Substitutions in a minibinder against a Klebsiella trehalase family glycosidase

The starting design was a 91-residue minibinder that laid its first two helices against a mostly helical surface of a Klebsiella trehalase family glycosidase. The target sequence may represent a single domain. All structures and binding outcomes were computed, and none was tested experimentally.

Target: PQHLATIRTTSIVPVDLNDMMLHLEKTLERASKASGDSSGATQYDALANARQQAIDKYLWNDKDGCYADYDLKSHKVRN

Starting design: MSKKEEIAEILNEEKAFLKRAAKFVKIEKPKEKDPHYKHYSKEFKKLFKELKKLLEKLFKIVSKFEDDFGEEVKPVIDEIEEEIDELDELA

Here is the predicted structure of the unmutated complex.
Amino acid sequence: PQHLATIRTTSIVPVDLNDMMLHLEKTLERASKASGDSSGATQYDALANARQQAIDKYLWNDKDGCYADYDLKSHKVRN
Amino acid sequence: MSKKEEIAEILNEEKAFLKRAAKFVKIEKPKEKDPHYKHYSKEFKKLFKELKKLLEKLFKIVSKFEDDFGEEVKPVIDEIEEEIDELDELA
């Protein structure tokens, strides 16, 4: 069994994709506001805030998550 | 910053973001075939479908900027559409 590779894989993918989702939710809030859709802007702001809180909790509660995120960014460095 | 400048900034930021997202997907998608990545593949596909839904919603809003600001923003909107199509093909 390859426990280390399995743990690293699980931690890496959800964090990176959630960061991308957060970016889009923030952009959707800005774009909705610019287009005059204040109801949409409020909805995306709430989604972005909820996702930010989930990302913070995930990273804070998982030391291997921080290691996995660092490894993904470098691709060659393991701490 | 004027409304036009803010909208142009938003459009350019999203163009750069979509190129980074396409590169990320190209790197990560081959890992789906590795049996050690089984849980990774399920979560990746789930979150990627959600990402595409957000991109489609953004495209609808961005297309309204073309209606409001004419030819100044059209080239950037066209590039965003091409990048969304490319990202959709990768999935």

Binder helix 1 set I10 against target R30 and A31, F17 against target M20, H23 and L24, and E13 in a salt bridge with target R30. Helix 2 followed a largely nonpolar strip from target V13 to S35. Each trial altered the parent, the best design so far. Residues below are the binder's unless marked as the target's.

Trial 1 combined E50G and K57Q, whose original side chains touched target M21 and Y44, respectively. Predicted binding improved, and the variant became the parent. G50 only grazed target M21, while Q57 lay against target L28. Y40 gained a hydrogen bond to target T10, and K3 lost one to the backbone of target A34. Neutral glutamine may have suited the nonpolar leucine better than lysine, although neither substitution was tested alone.

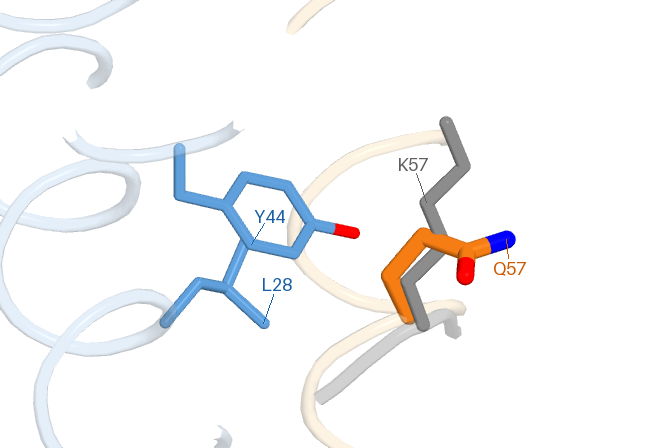
K57Q near target L28 and Y44, with the old side chain gray, the new one orange and target residues blue. Each close-up shows one of several predicted models, with close polar atoms joined by dashes; the text counts only contacts that most of the models share.

Trial 2 made Y40F, L54I and F65Y. Y40 had hydrogen-bonded to target T10, L54 had touched target M21, L24, E25 and L28, and F65 had met target S35. Predicted affinity fell. I54 and Y65 kept the same partners, while F40 touched target T10 and L72 without the hydrogen bond. That loss, or a poorer fit of β-branched isoleucine in the helix, may have contributed.

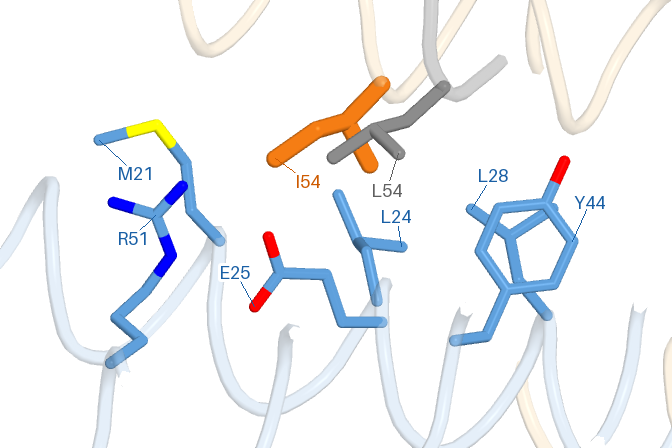
L54I with target M21, L24, E25 and L28.

Trial 3 introduced R20M, Y40W and F44W. R20 had brushed target M20, Y40 had bonded to target T10, and F44 had covered target V13 and L17. Predicted binding was essentially unchanged, so the parent stayed. M20 settled against target M20, W40 touched target T10 and S11, and W44 kept its predecessor's partners. This end of the interface apparently accommodated extra bulk without benefiting from it.

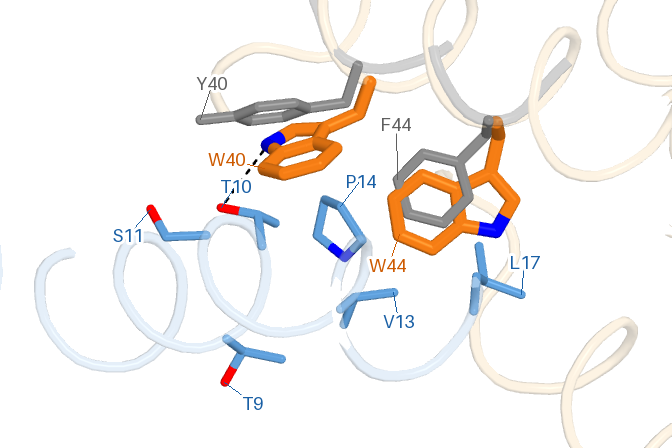
Y40W and F44W near target T10, S11, V13 and L17.

In trial 4, I10T, E28L and L47A replaced residues that rested on target R30 and A31, skimmed target T9 and V13, and touched target L17, respectively. Predicted affinity was far lower, and the complex could not be modelled reliably. Shrinking both I10 and L47 plausibly removed too much hydrophobic surface.

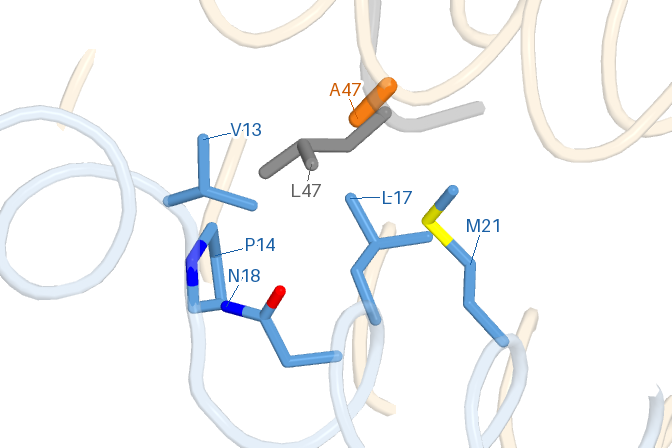
L47A near target P14, L17 and M21.

Trial 5 brought together E6K, F44M and L58F. E6 had touched target A34, F44 target V13 and L17, and L58 target T27 and L28. The variant was predicted to bind more tightly and became the parent. K6 and M44 kept the same partners, while F58 also reached target A31, and Y40 lost its hydrogen bond. The ring may have filled space beside the small alanine, though its contribution was not isolated.

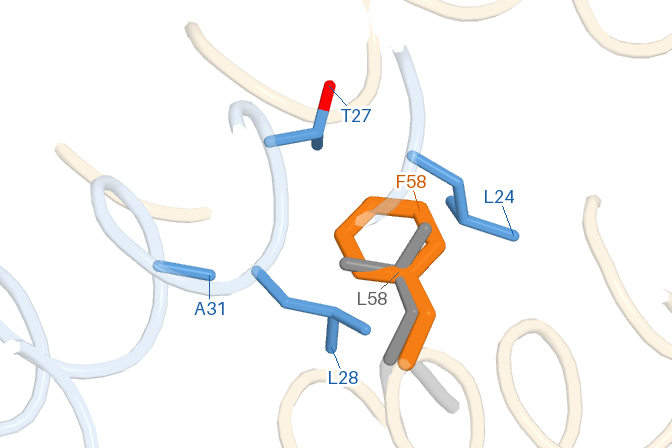
L58F with target L24, T27, L28 and A31.

Trial 6 paired I10A with F65V, at positions contacting target R30 and A31, and target S35, respectively. Predicted affinity fell sharply. A10 scarcely reached target T27 and R30, V65 had no persistent partner, and I7 lost target A31. Although F58 gained target L24, the shorter side chains probably left this end of the target helix poorly covered.

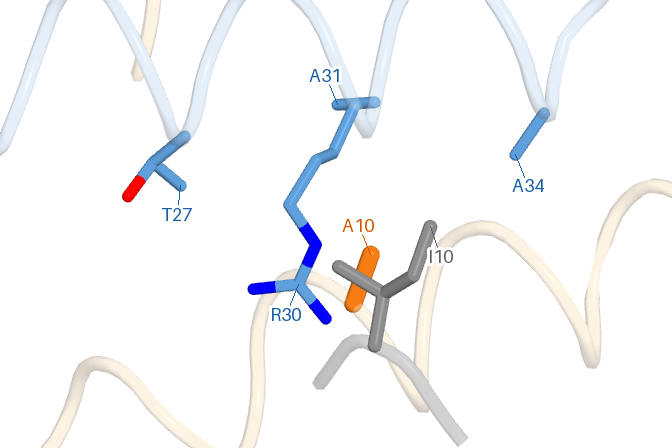
I10A near target T27, R30, A31 and A34.

Trial 7 made E28K, in a loop touching target V13, and I61L, opposite target A31. Predicted binding was reduced. Both contacts persisted, L61 added target S32, and Q57 gained a hydrogen bond to target Y44. These contacts did not explain the decline.

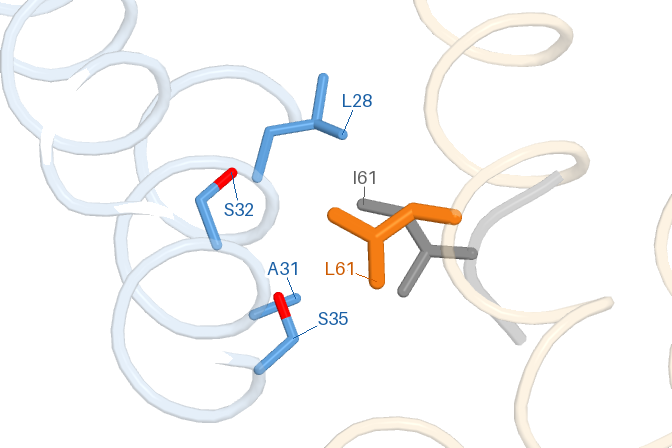
I61L with target L28, A31, S32 and S35.

Trial 8 tested F58Y and F65H, where the phenylalanines had met target T27, L28 and A31, and target S35, respectively. The variant was predicted to bind much more weakly. The binder shifted, Y58 only brushed target T27, and H65 made no lasting contact. A hydroxyl at position 58 may have been hard to accommodate against a mostly nonpolar patch, though histidine could also have contributed.

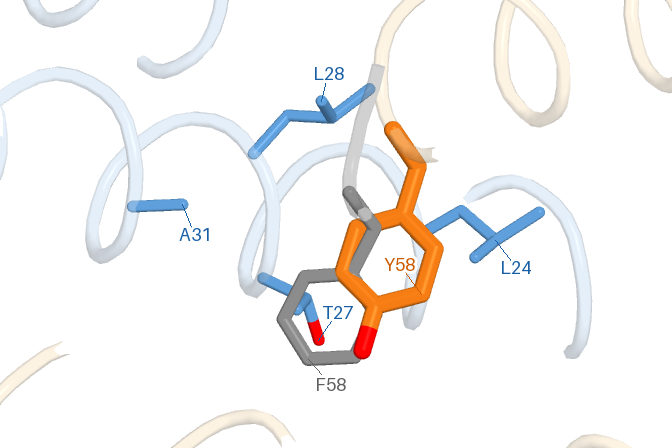
F58Y near target L24, T27, L28 and A31.

Trial 9 combined F24K and Y37G. F24 had spanned target V13, D16, L17 and M20, whereas Y37 had no regular partner. Predicted affinity stayed about level, and the parent was retained. K24 only grazed target D16, and G37 remained out of contact. The broad footprint of F24 thus seemed dispensable, perhaps offset by a new salt bridge from E14 to target R30 and contacts from M44 and L51 to target P14 and M20.

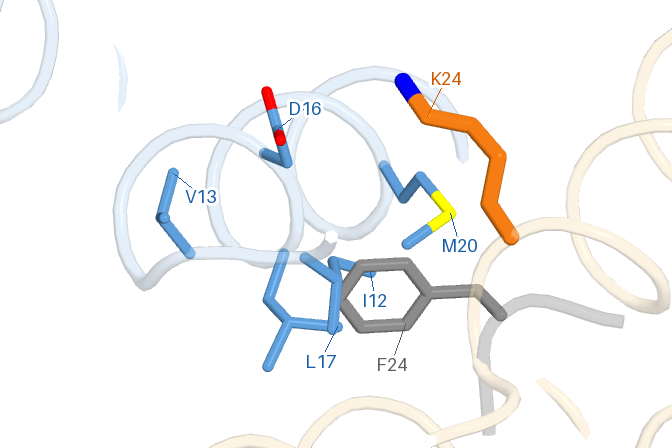
F24K near target V13, D16, L17 and M20.

In trial 10, E13R replaced the salt-bridge partner of target R30, and F17Y altered the ring against target M20, H23 and L24. Predicted affinity dropped steeply. The binder moved, R13 sat near the like-charged target R30, and Y17 lost target L24. Charge repulsion and a hydroxyl on a nonpolar surface were both plausible causes.

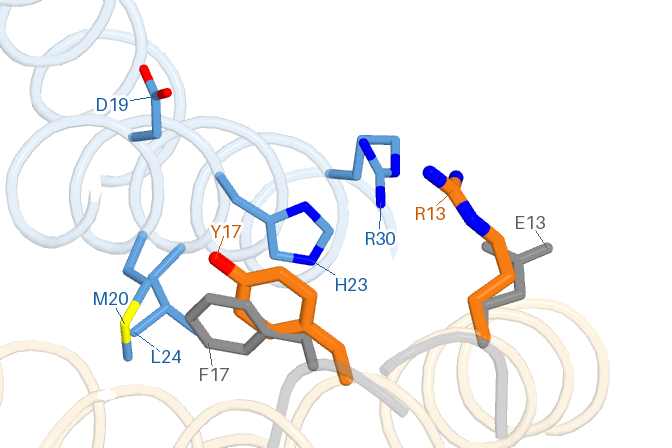
F17Y and E13R with target M20, H23, L24 and R30.

Trial 11 made N12E, V25L and Y40E; of the original residues, only Y40 consistently touched the target, at T10. Predicted binding was about the same, and the parent stayed. E12 and L25 remained off the interface, and E40 made only glancing contact with target T10, suggesting that this parent needed no ring there.

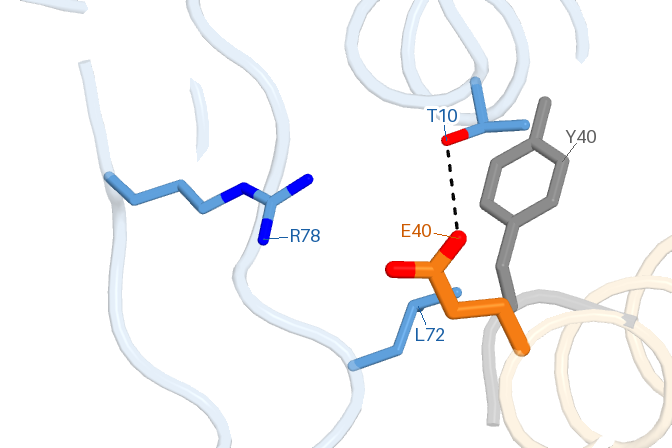
Y40E near target T10, L72 and R78, with the old binder laid onto the new pose.

Trial 12 introduced I7V, H36Y and L51N. I7 had rested on target A31, H36 had skimmed target T6, and L51 had touched target M21. Predicted binding was greatly reduced, with no dependable placement of the binder. Polar asparagine may have been costly in the middle of the hydrophobic strip, as may the shortening of I7.

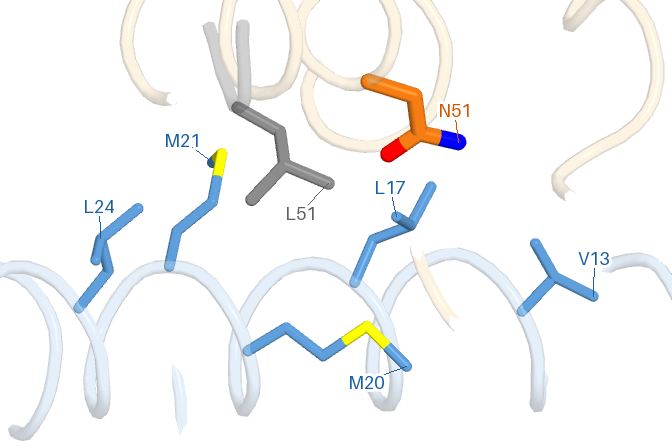
L51N near target L17, M20, M21 and L24, with the variant laid onto the parent's pose.

Trial 13 combined E13A, F17L and Y40Q. E13 had paired with target R30, F17 had covered target M20, H23 and L24, and Y40 had touched target T10. Predicted affinity was much lower, and the binding mode was uncertain. Because position 40 had tolerated glutamate, losing the salt bridge or the F17 ring was the likelier cause.

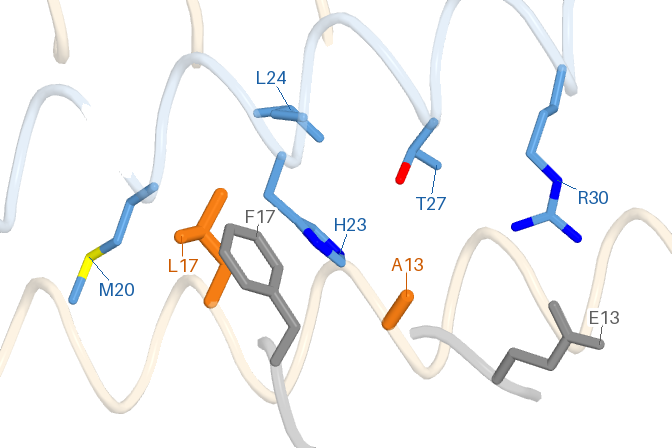
F17L and E13A near target M20, H23, L24 and R30, with the variant laid onto the parent's pose.

Trial 14 made R20L, L47M and I61F, at positions grazing target M20, touching target P14 and L17, and facing target A31, respectively. The variant was predicted to bind more weakly. L20 had no stable partner, M47 kept the leucine's contacts, and F61 spread over target L28, A31, S32 and S35. L54 and Q57 lost target L28, so the ring may have displaced its neighbors.

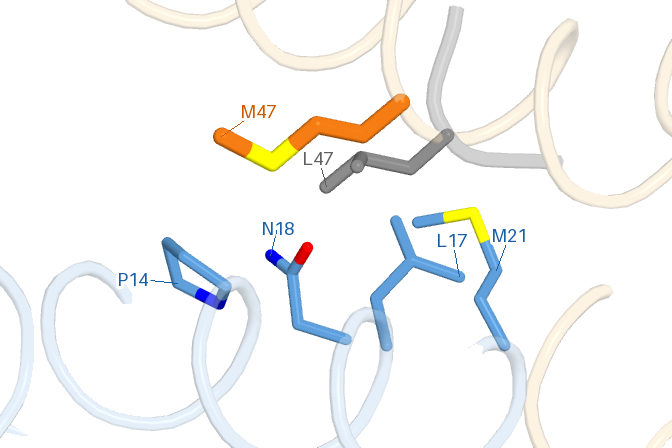
L47M with target P14, L17, N18 and M21.

Trial 15 tested L47E, F48Y and L54G. L47 had touched target P14 and L17, F48 target L17, and L54 target M21, L24, E25 and L28. Predicted affinity fell. In a shifted pose, E47 met target V13 and formed a salt bridge with target R51, Y48 kept target L17, and G54 only brushed target L24 and L28. The ion pair apparently could not compensate for the lost leucines, and glycine may have loosened the helix.

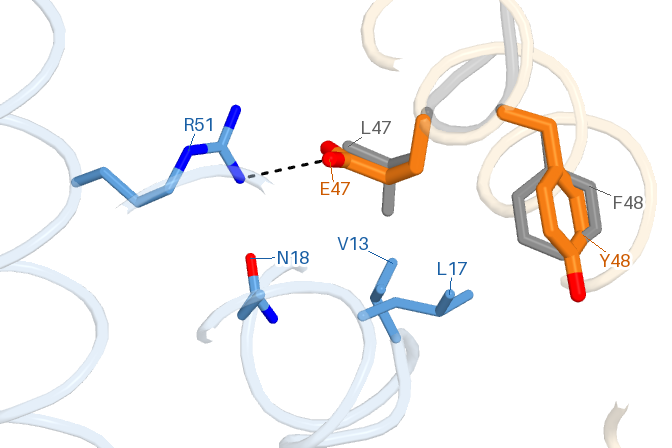
L47E and F48Y near target V13, L17 and R51, with the old binder laid onto the new pose.

Trial 16 introduced I7D, F17Y and Y40H, replacing residues against target A31, the target M20/H23/L24 patch and target T10, respectively. Predicted binding was severely reduced, and no trustworthy pose emerged. F17Y had also accompanied a large decline in trial 10, but placing a charge against target A31 could equally have been responsible.

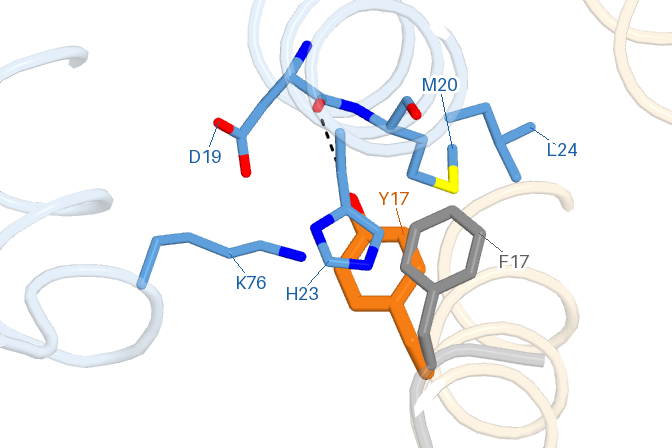
F17Y with target M20, H23 and L24.

Trial 17 made I10E, Y40V and I61V. I10 had touched target R30 and A31, Y40 target T10, and I61 target A31. Predicted affinity was far lower. The binder shifted, V40 kept target T10, and V61 moved to target L28. E10 formed a salt bridge with target R30 while E13 lost its own, so nonpolar cover of target A31 was probably sacrificed for no net ion pair.

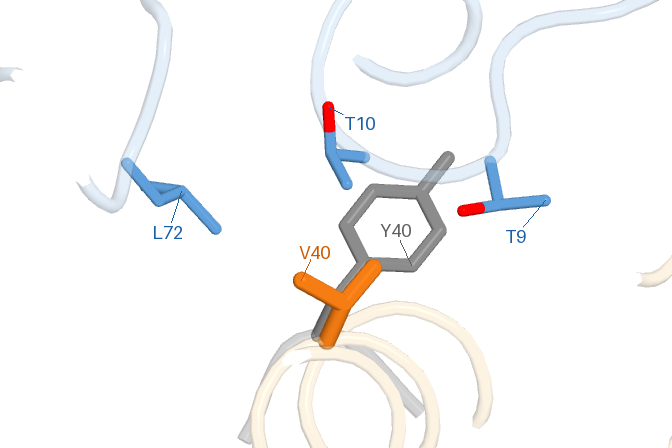
Y40V near target T9, T10 and L72, with the old binder laid onto the new pose.

The best design was the trial 5 variant, carrying E6K, F44M, E50G, K57Q and L58F. Its interface was modelled with confidence, and it was predicted to bind far more tightly than the start.

Final design: MSKKEKIAEILNEEKAFLKRAAKFVKIEKPKEKDPHYKHYSKEMKKLFKGLKKLLEQFFKIVSKFEDDFGEEVKPVIDEIEEEIDELDELA

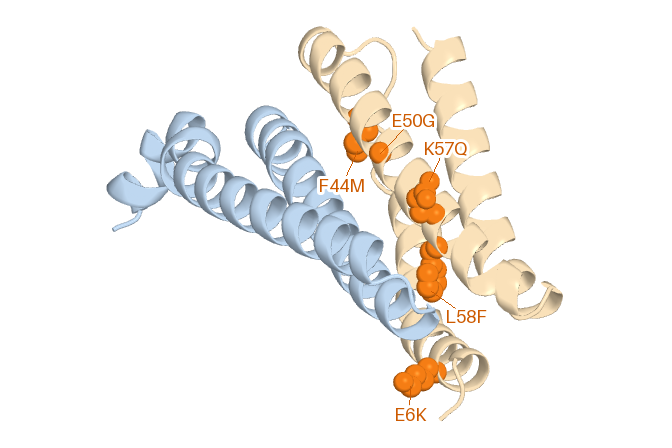
The final complex, with the target pale blue, the binder pale orange and side chains differing from the start as orange spheres.

Overall, the predictions favored continuous hydrophobic cover of the target from L17 to S35, although substitutions were always grouped and individual roles remain inferred. The preferred binder had isoleucines at 7, 10 and 61 around target A31, and leucines at 47, 51 and 54 along target L17, M21 and L24. Phenylalanine was favored at 17 against target M20, H23 and L24, at 58 against target T27, L28 and A31, and at 65 beside target S35. Glutamate at 13 complemented target R30. Positions 24, 40 and 44 were more permissive. The changes to avoid, by these predictions, were smaller or polar side chains in the hydrophobic strip, tyrosine at 17 or 58, extra bulk at 61, a positive charge at 13, and new salt bridges made at the expense of nonpolar contact.